# Antibody variants against ThiS

The target is the bacterial sulfur carrier protein ThiS: MISLTVNGRNLQFDEELSGSQLLEKLDRNAKTLVIEHNGKIIPVAEFLESMVRDGDELELVTLVGGG

Starting antibody Fv, heavy chain (HC) and light chain (LC), each numbered sequentially: VH: EVQLVESGGGLVQPGGSLRLSCAASGFTISNYAMSWVRQAPGKGLEWVASIRPQLDITDYADSVKGRFTISADTSKNTAYLQMNSLRAEDTAVYYCARGHRLLLRYPLWGQGTLVTVSS VL: DIQMTQSPSSLSASVGDRVTITCRASQDIGYDLAWYQQKPGKAPKLLIYSASSLQSGVPSRFSGSGSGTDFTLTISSLQPEDFATYYCQQFYGATATFGQGTKVEIK

The two are predicted to dock like this:
Amino acid sequence: MISLTVNGRNLQFDEELSGSQLLEKLDRNAKTLVIEHNGKIIPVAEFLESMVRDGDELELVTLVGGG
Amino acid sequence: EVQLVESGGGLVQPGGSLRLSCAASGFTISNYAMSWVRQAPGKGLEWVASIRPQLDITDYADSVKGRFTISADTSKNTAYLQMNSLRAEDTAVYYCARGHRLLLRYPLWGQGTLVTVSS
Amino acid sequence: DIQMTQSPSSLSASVGDRVTITCRASQDIGYDLAWYQQKPGKAPKLLIYSASSLQSGVPSRFSGSGSGTDFTLTISSLQPEDFATYYCQQFYGATATFGQGTKVEIK
């Protein structure tokens, strides 16, 4: 059981999950996102392969018109 | 104390220009999304523009795109809204608002500055 | 663009009443919704963020609920100082969109 904060909302999951798995569960499109993970903006490609852990804080912003 | 103070509003004729300023104190604006939100007399809130300085990204409402430019001067801790080709429908109180880092939810607002566009 | 539709546009209620205001998004925005209170001549004040989280300093009679496309702001026992206009606003995308507002009159 892990607990995350995503855009200020506390969410719970049964197990640790990858960034890719998180975005799938949230129905977010990686190609259109900017991601801040624990206060640091990181490349989406890096986030997709990383693990999201208990207590992590995320900000996800969907860009409009991004390439 | 954390605050935002807008200035630069006034009366201008259609087709004219104004530059609004939003001076921030108690925090560093480069760490936050900053927005302008306007409210026409007797009407609701309308988001106008945002800047995310950490990403060097700006976004605009369709109603102002091509006429308004948002910018930030981090050395002065101030955001700006350059408004060109003003129209009567741009008449409003303009608020500066600070986001929650990258998110456009606004825990902090300025007092607003009135822009009147009239012949 | 994400459209936000509030209902009702205005209402009148007595002190002590339970007041409910709804907001509907034109697409799924998850929990990325905020509620604001605005009194005449003043800037808006954030009440609720992320659909249900109470902003610091806001009385507990205010609560929010919902996810996806349908959201509700509830005032459990209306007080005289709650006379104001209330706005919902999405922060899911790179831009923000406000609902048209709900004016609450106390009578």

All structures and outcomes here are computed, so each verdict reflects a predicted interface score and no measured affinity.

## The CDR3 loops and the target's Asn7 turn

Q: What happens with leucine in place of HC Arg101 and aspartate in place of LC Tyr92?

A: The starting design, our first reference, is a far better predicted binder. Its HC Arg101 forms a salt bridge with target Glu36, and LC Tyr92 lies against target Arg28 and Thr62. The variant cannot be placed reliably, and neither mutation can be blamed alone.

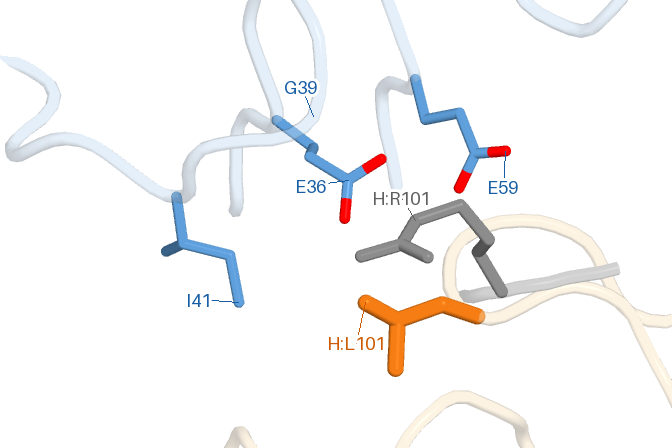
HC Leu101 near target Glu36 and Glu59, with the variant overlaid on the earlier pose (old side chain gray, new orange, target blue). Each close-up shows one of several predicted models, with close polar atoms joined by dashes; the text goes by what most predictions agree on, which may be fewer bonds.

Q: What about glycine in place of LC Ser50?

A: This is predicted to be harmless, and the reference stays. The CDR-L2 serine hydrogen-bonds to the target's Asn7 backbone and rests on Gly8 and Arg9. Glycine gives up most of this, but LC Tyr49 and LC Ser53 engage target Gly8, perhaps compensating.

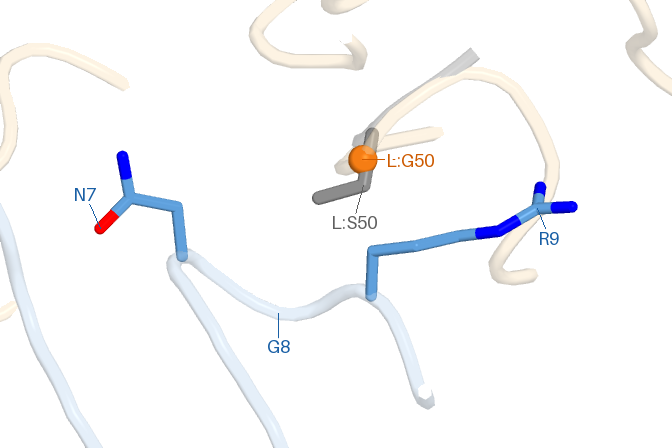
Glycine in place of LC Ser50, beside target Asn7, Gly8 and Arg9.

Q: How does tyrosine in place of HC Arg101 fare?

A: It is predicted to impair binding. Tyrosine contacts target Glu36, Gly39 and Glu59 but cannot form the Glu36 salt bridge. This acidic patch seems to prefer a positive charge to extra packing.

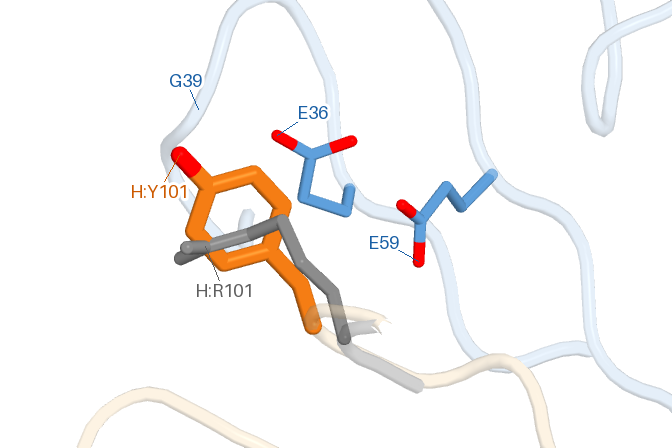
Tyrosine in place of HC Arg101, with target Glu36, Gly39 and Glu59.

Q: What follows from phenylalanine in place of LC Tyr31 and leucine in place of LC Ser50?

A: The modelled interaction gets much weaker. Both original residues touch target Arg9, and the variant has no dependable binding position. Since glycine is tolerated at LC 50, crowding by leucine is more plausible than loss of the serine's hydrogen bond, though phenylalanine could also be responsible.

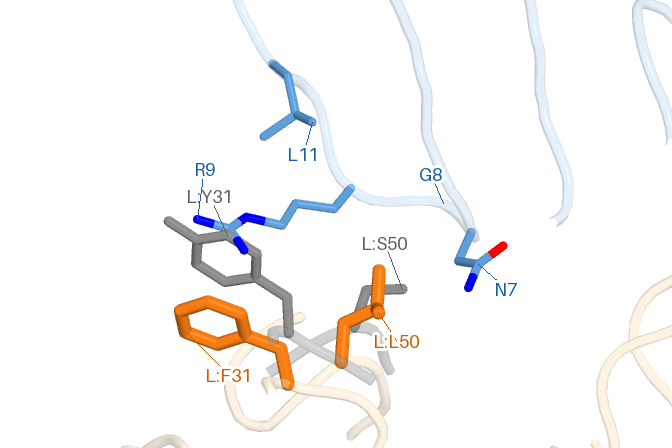
LC Phe31 and LC Leu50 near target Asn7, Gly8, Arg9 and Leu11.

## The target's strands and neighboring loops

Q: What does tryptophan in place of HC Leu102 do?

A: It gives a poorer predicted binder. This CDR-H3 position keeps its backbone hydrogen bond to target Glu59 but stops packing on Ile41. HC Gln54, HC Leu55 and HC His100 also lose contacts, suggesting that the large ring displaces its neighbors.

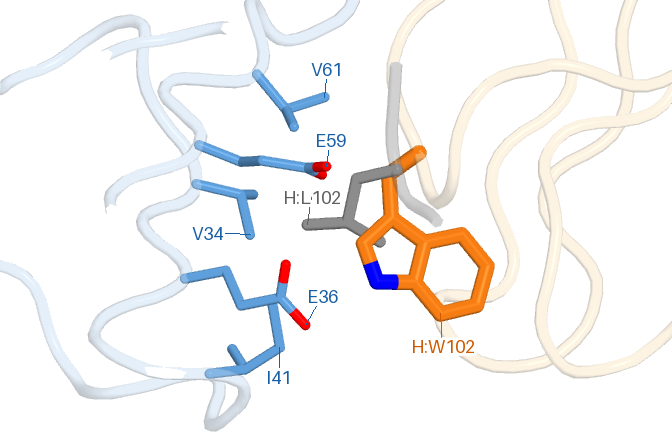
Tryptophan in place of HC Leu102, among target Val34, Ile41, Glu59 and Val61.

Q: And tryptophan in place of LC Tyr31?

A: This is predicted to improve binding, and the variant becomes the reference. In CDR-L1, tyrosine packs only against target Arg9. Tryptophan also reaches Val6 and Leu11 and hydrogen-bonds to the Val6 backbone. Its broad ring and NH donor appear to suit this partly hydrophobic strand surface.

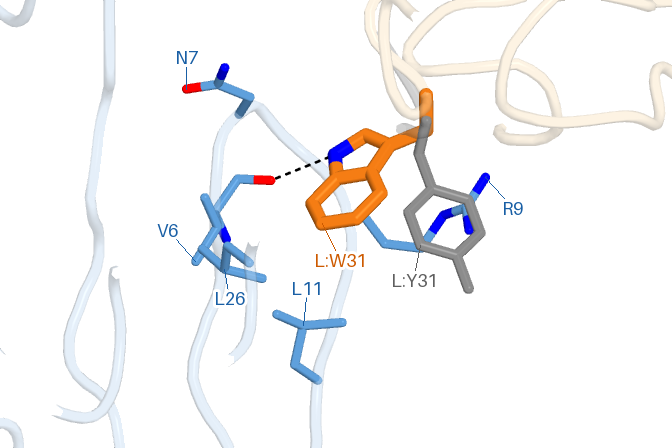
Tryptophan in place of LC Tyr31, against target Val6, Arg9 and Leu11.

Q: What is the effect of phenylalanine in place of HC Leu55?

A: The variant is inferior by the score. Either side chain at this CDR-H2 position sits on target Val34 and Ile41, so the contacts leave the decline unexplained.

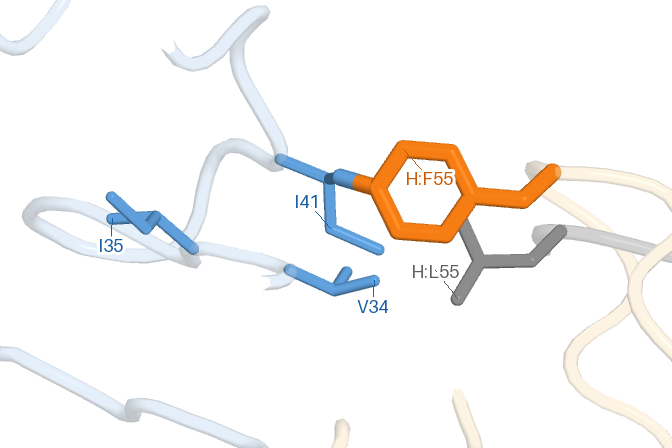
Phenylalanine in place of HC Leu55, beside target Val34 and Ile41.

Q: How does glutamate in place of LC Asp32 compare?

A: It is predicted to be harmful. Both acids hydrogen-bond to target Asn7 and form a salt bridge with Arg28, but LC Tyr92 now loses its backbone hydrogen bond to target Thr62. The extra methylene may shift the neighboring loop.

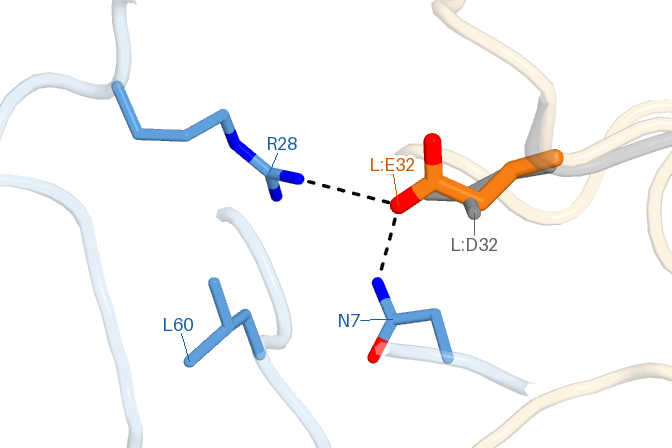
Glutamate in place of LC Asp32, with target Asn7 and Arg28.

Q: What comes of arginine in place of HC His100?

A: The modelled interaction gets stronger, making this the reference. Histidine's hydrogen bond to target Glu59 gives way to packing and a salt bridge. Nearby, HC Leu102 loses its bond to Glu59 but gains contact with target Val34 and Val61. Charge, packing or both could contribute.

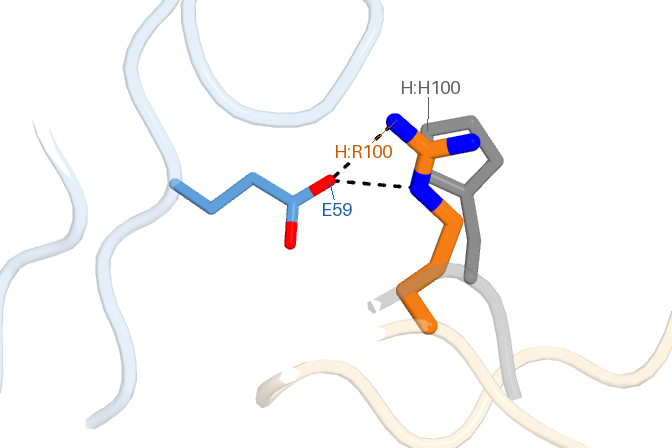
Arginine in place of HC His100, next to target Glu59.

Q: What happens with asparagine in place of HC Arg52 and valine in place of LC Tyr49?

A: Together they are predicted to impair binding. The CDR-H2 arginine only grazes target Val61 and Leu63, and the framework tyrosine grazes Gly8. Neither shorter replacement holds a contact. These faint contacts may matter, or the original residues may support nearby loops.

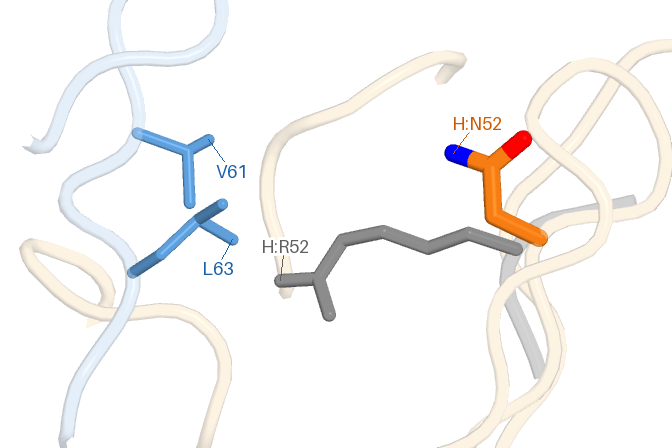
Asparagine in place of HC Arg52, near target Val61 and Leu63.

## CDR-L1 and its CDR3 neighbors

Q: What does tyrosine in place of LC Trp31 do in this background?

A: It makes a poorer predicted binder. Tyrosine packs against and hydrogen-bonds to target Arg9 but leaves Val6 and Leu11, supporting the idea that tryptophan's wider coverage matters.

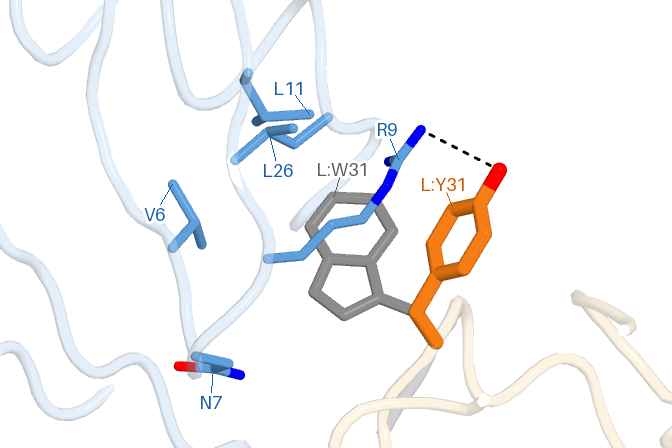
Tyrosine in place of LC Trp31, with target Val6, Arg9 and Leu11.

Q: What about leucine in place of HC Arg100?

A: Predicted binding is about the same, so arginine stays. Leucine packs on target Glu59 without a salt bridge, while the backbones of HC Arg101 and HC Leu102 gain hydrogen bonds to that glutamate. Charge thus seems optional here, and packing may be what both residues offer over histidine.

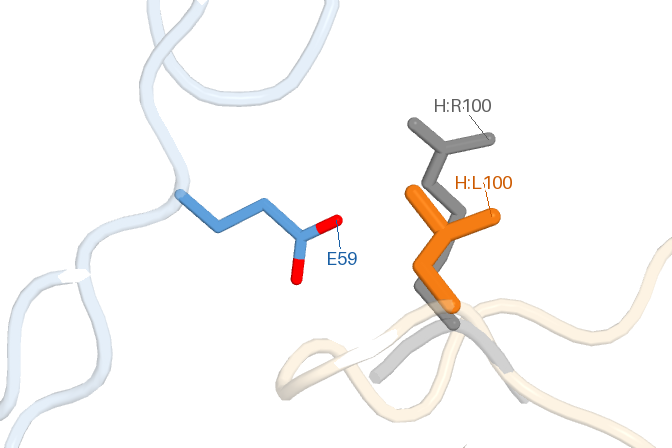
Leucine in place of HC Arg100, next to target Glu59.

Q: How do histidine in place of HC Arg105 and tyrosine in place of LC Trp31 fare together?

A: The variant is far inferior by the score. Tyrosine again gives up target Val6 and Leu11, and histidine loses the CDR-H3 arginine's hydrogen bond to the target's Asn7 backbone. The drop exceeds that for tyrosine alone, suggesting that the long arginine contributes.

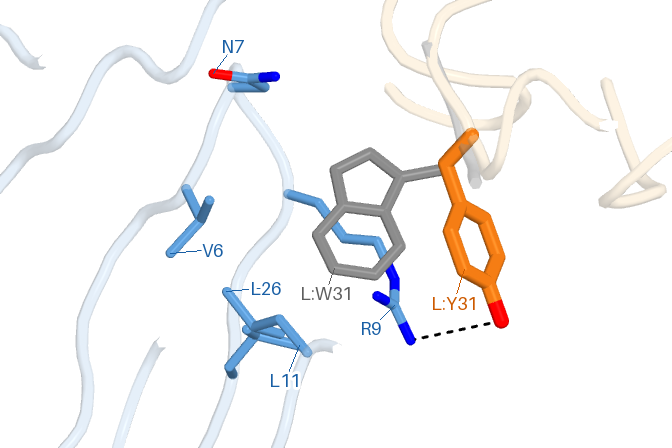
Tyrosine in place of LC Trp31, near target Val6, Asn7, Arg9 and Leu11.

Q: And tyrosine in place of LC Trp31 with aspartate in place of LC Tyr92?

A: The modelled interaction gets weaker. LC Tyr31 contacts only target Arg9, LC Asp92 lets go of target Arg28 and Thr62, and LC Asp32 loses target Asn7. Tyrosine alone causes a comparable decline, so aspartate's cost is unclear, but it forms no salt bridge with Arg28.

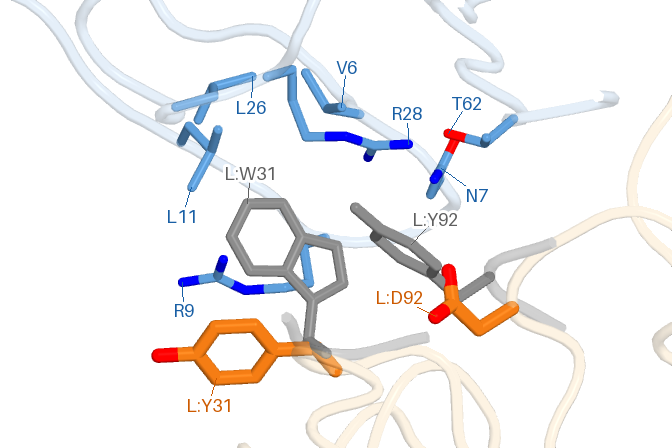
LC Tyr31 and LC Asp92, with target Val6, Arg9, Leu11, Arg28 and Thr62.

## The rim at target Gly8

Q: What does threonine in place of LC Ser53 do?

A: It is predicted to be harmless and is not carried forward. Both residues merely brush target Gly8 from CDR-L2, so the added methyl probably has little to act on.

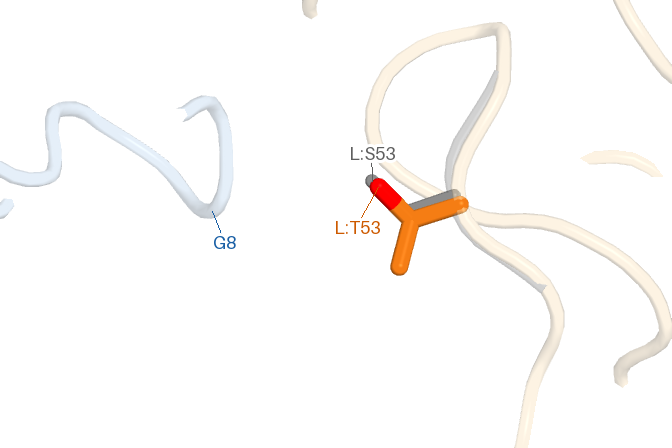
Threonine in place of LC Ser53, near target Gly8.

Q: What about phenylalanine in place of LC Tyr49?

A: The score is essentially level, and the reference stays. Either ring skims target Gly8, so the hydroxyl appears dispensable.

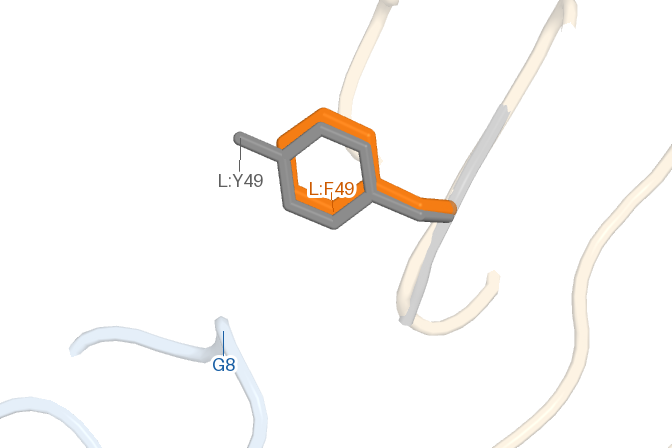
Phenylalanine in place of LC Tyr49, near target Gly8.

## The surface from target Val34 to Thr62

Q: What happens with isoleucine in place of HC Leu102 and arginine in place of LC Tyr92?

A: The pair is predicted to be helpful and becomes the reference. Isoleucine keeps target Val34, Ile41 and Val61, exchanging Ile35 and Glu36 for Glu59. Arginine retains the packing on target Arg28 and the backbone bond to Thr62, despite bringing like charges close. The contacts offer no clear explanation, and neither mutation can be credited alone.

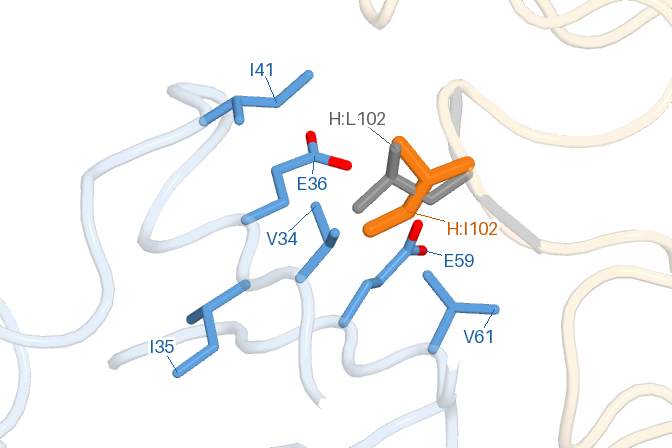
Isoleucine in place of HC Leu102, among target Val34, Ile41, Glu59 and Val61.

Q: What follows from lysine in place of HC Ile102 and phenylalanine in place of LC Arg92?

A: This is a much poorer predicted binder. Lysine forms a salt bridge with target Glu36 but leaves Val34 and Val61, and HC Arg100 loses target Glu59. Phenylalanine still contacts target Arg28 and Thr62. Putting a charge on the hydrophobic patch is a plausible cause, though the mutations are not separated.

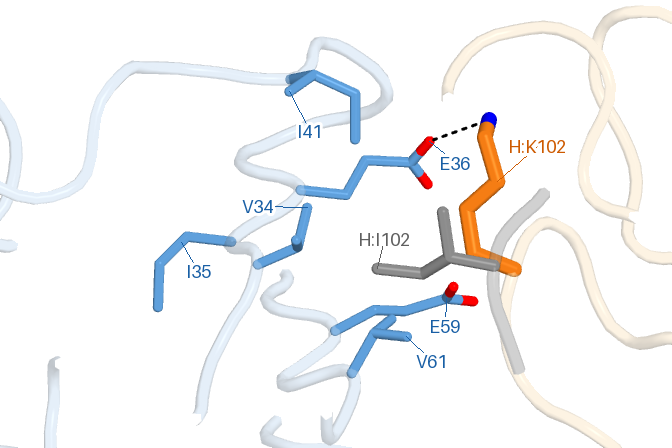
Lysine in place of HC Ile102, with target Val34, Glu36, Ile41 and Val61.

## What ThiS wants from a binder

The best design carries LC Trp31, HC Arg100, HC Ile102 and LC Arg92. It is a far better predicted binder than the start, with a confidently modelled interface.

Its sequence: VH: EVQLVESGGGLVQPGGSLRLSCAASGFTISNYAMSWVRQAPGKGLEWVASIRPQLDITDYADSVKGRFTISADTSKNTAYLQMNSLRAEDTAVYYCARGRRILLRYPLWGQGTLVTVSS VL: DIQMTQSPSSLSASVGDRVTITCRASQDIGWDLAWYQQKPGKAPKLLIYSASSLQSGVPSRFSGSGSGTDFTLTISSLQPEDFATYYCQQFRGATATFGQGTKVEIK

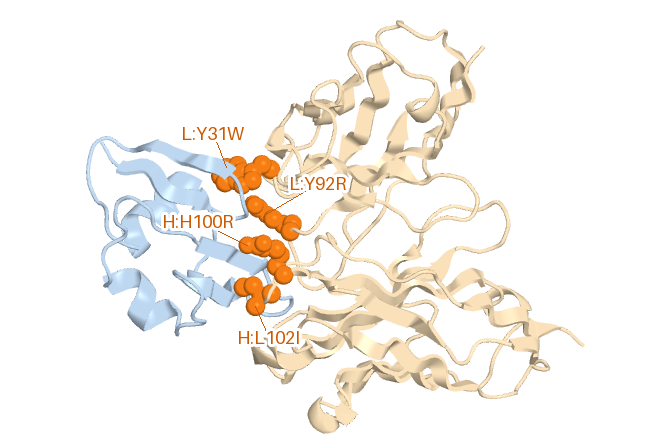
The final complex, with the target pale blue, the binder pale orange and side chains that differ from the start as orange spheres.

On the target's Val6, Arg9 and Leu11, the predictions favor tryptophan at LC 31. Around target Asn7 and Arg28, they favor the short acid LC Asp32, the long donor HC Arg105 and, more tentatively, a small residue at LC 50.

For the target's acidic patch, they favor arginine at HC 101 to pair with Glu36, and either arginine or leucine at HC 100 to pack on Glu59. The hydrophobic patch of target Val34, Ile41 and Val61 suits medium aliphatic side chains, such as HC Leu55 and HC Ile102. LC Arg92 and LC Ala94 hold target Thr62 through backbone hydrogen bonds, while the rim at target Gly8 tolerates conservative mutations.

The predictions disfavor tyrosine at HC 101, phenylalanine at HC 55, tryptophan at HC 102 and a longer acid at LC 32. Lysine at HC 102, aspartate at LC 92 and shorter side chains at HC 52 and LC 49 also call for caution, though each is seen only alongside another mutation.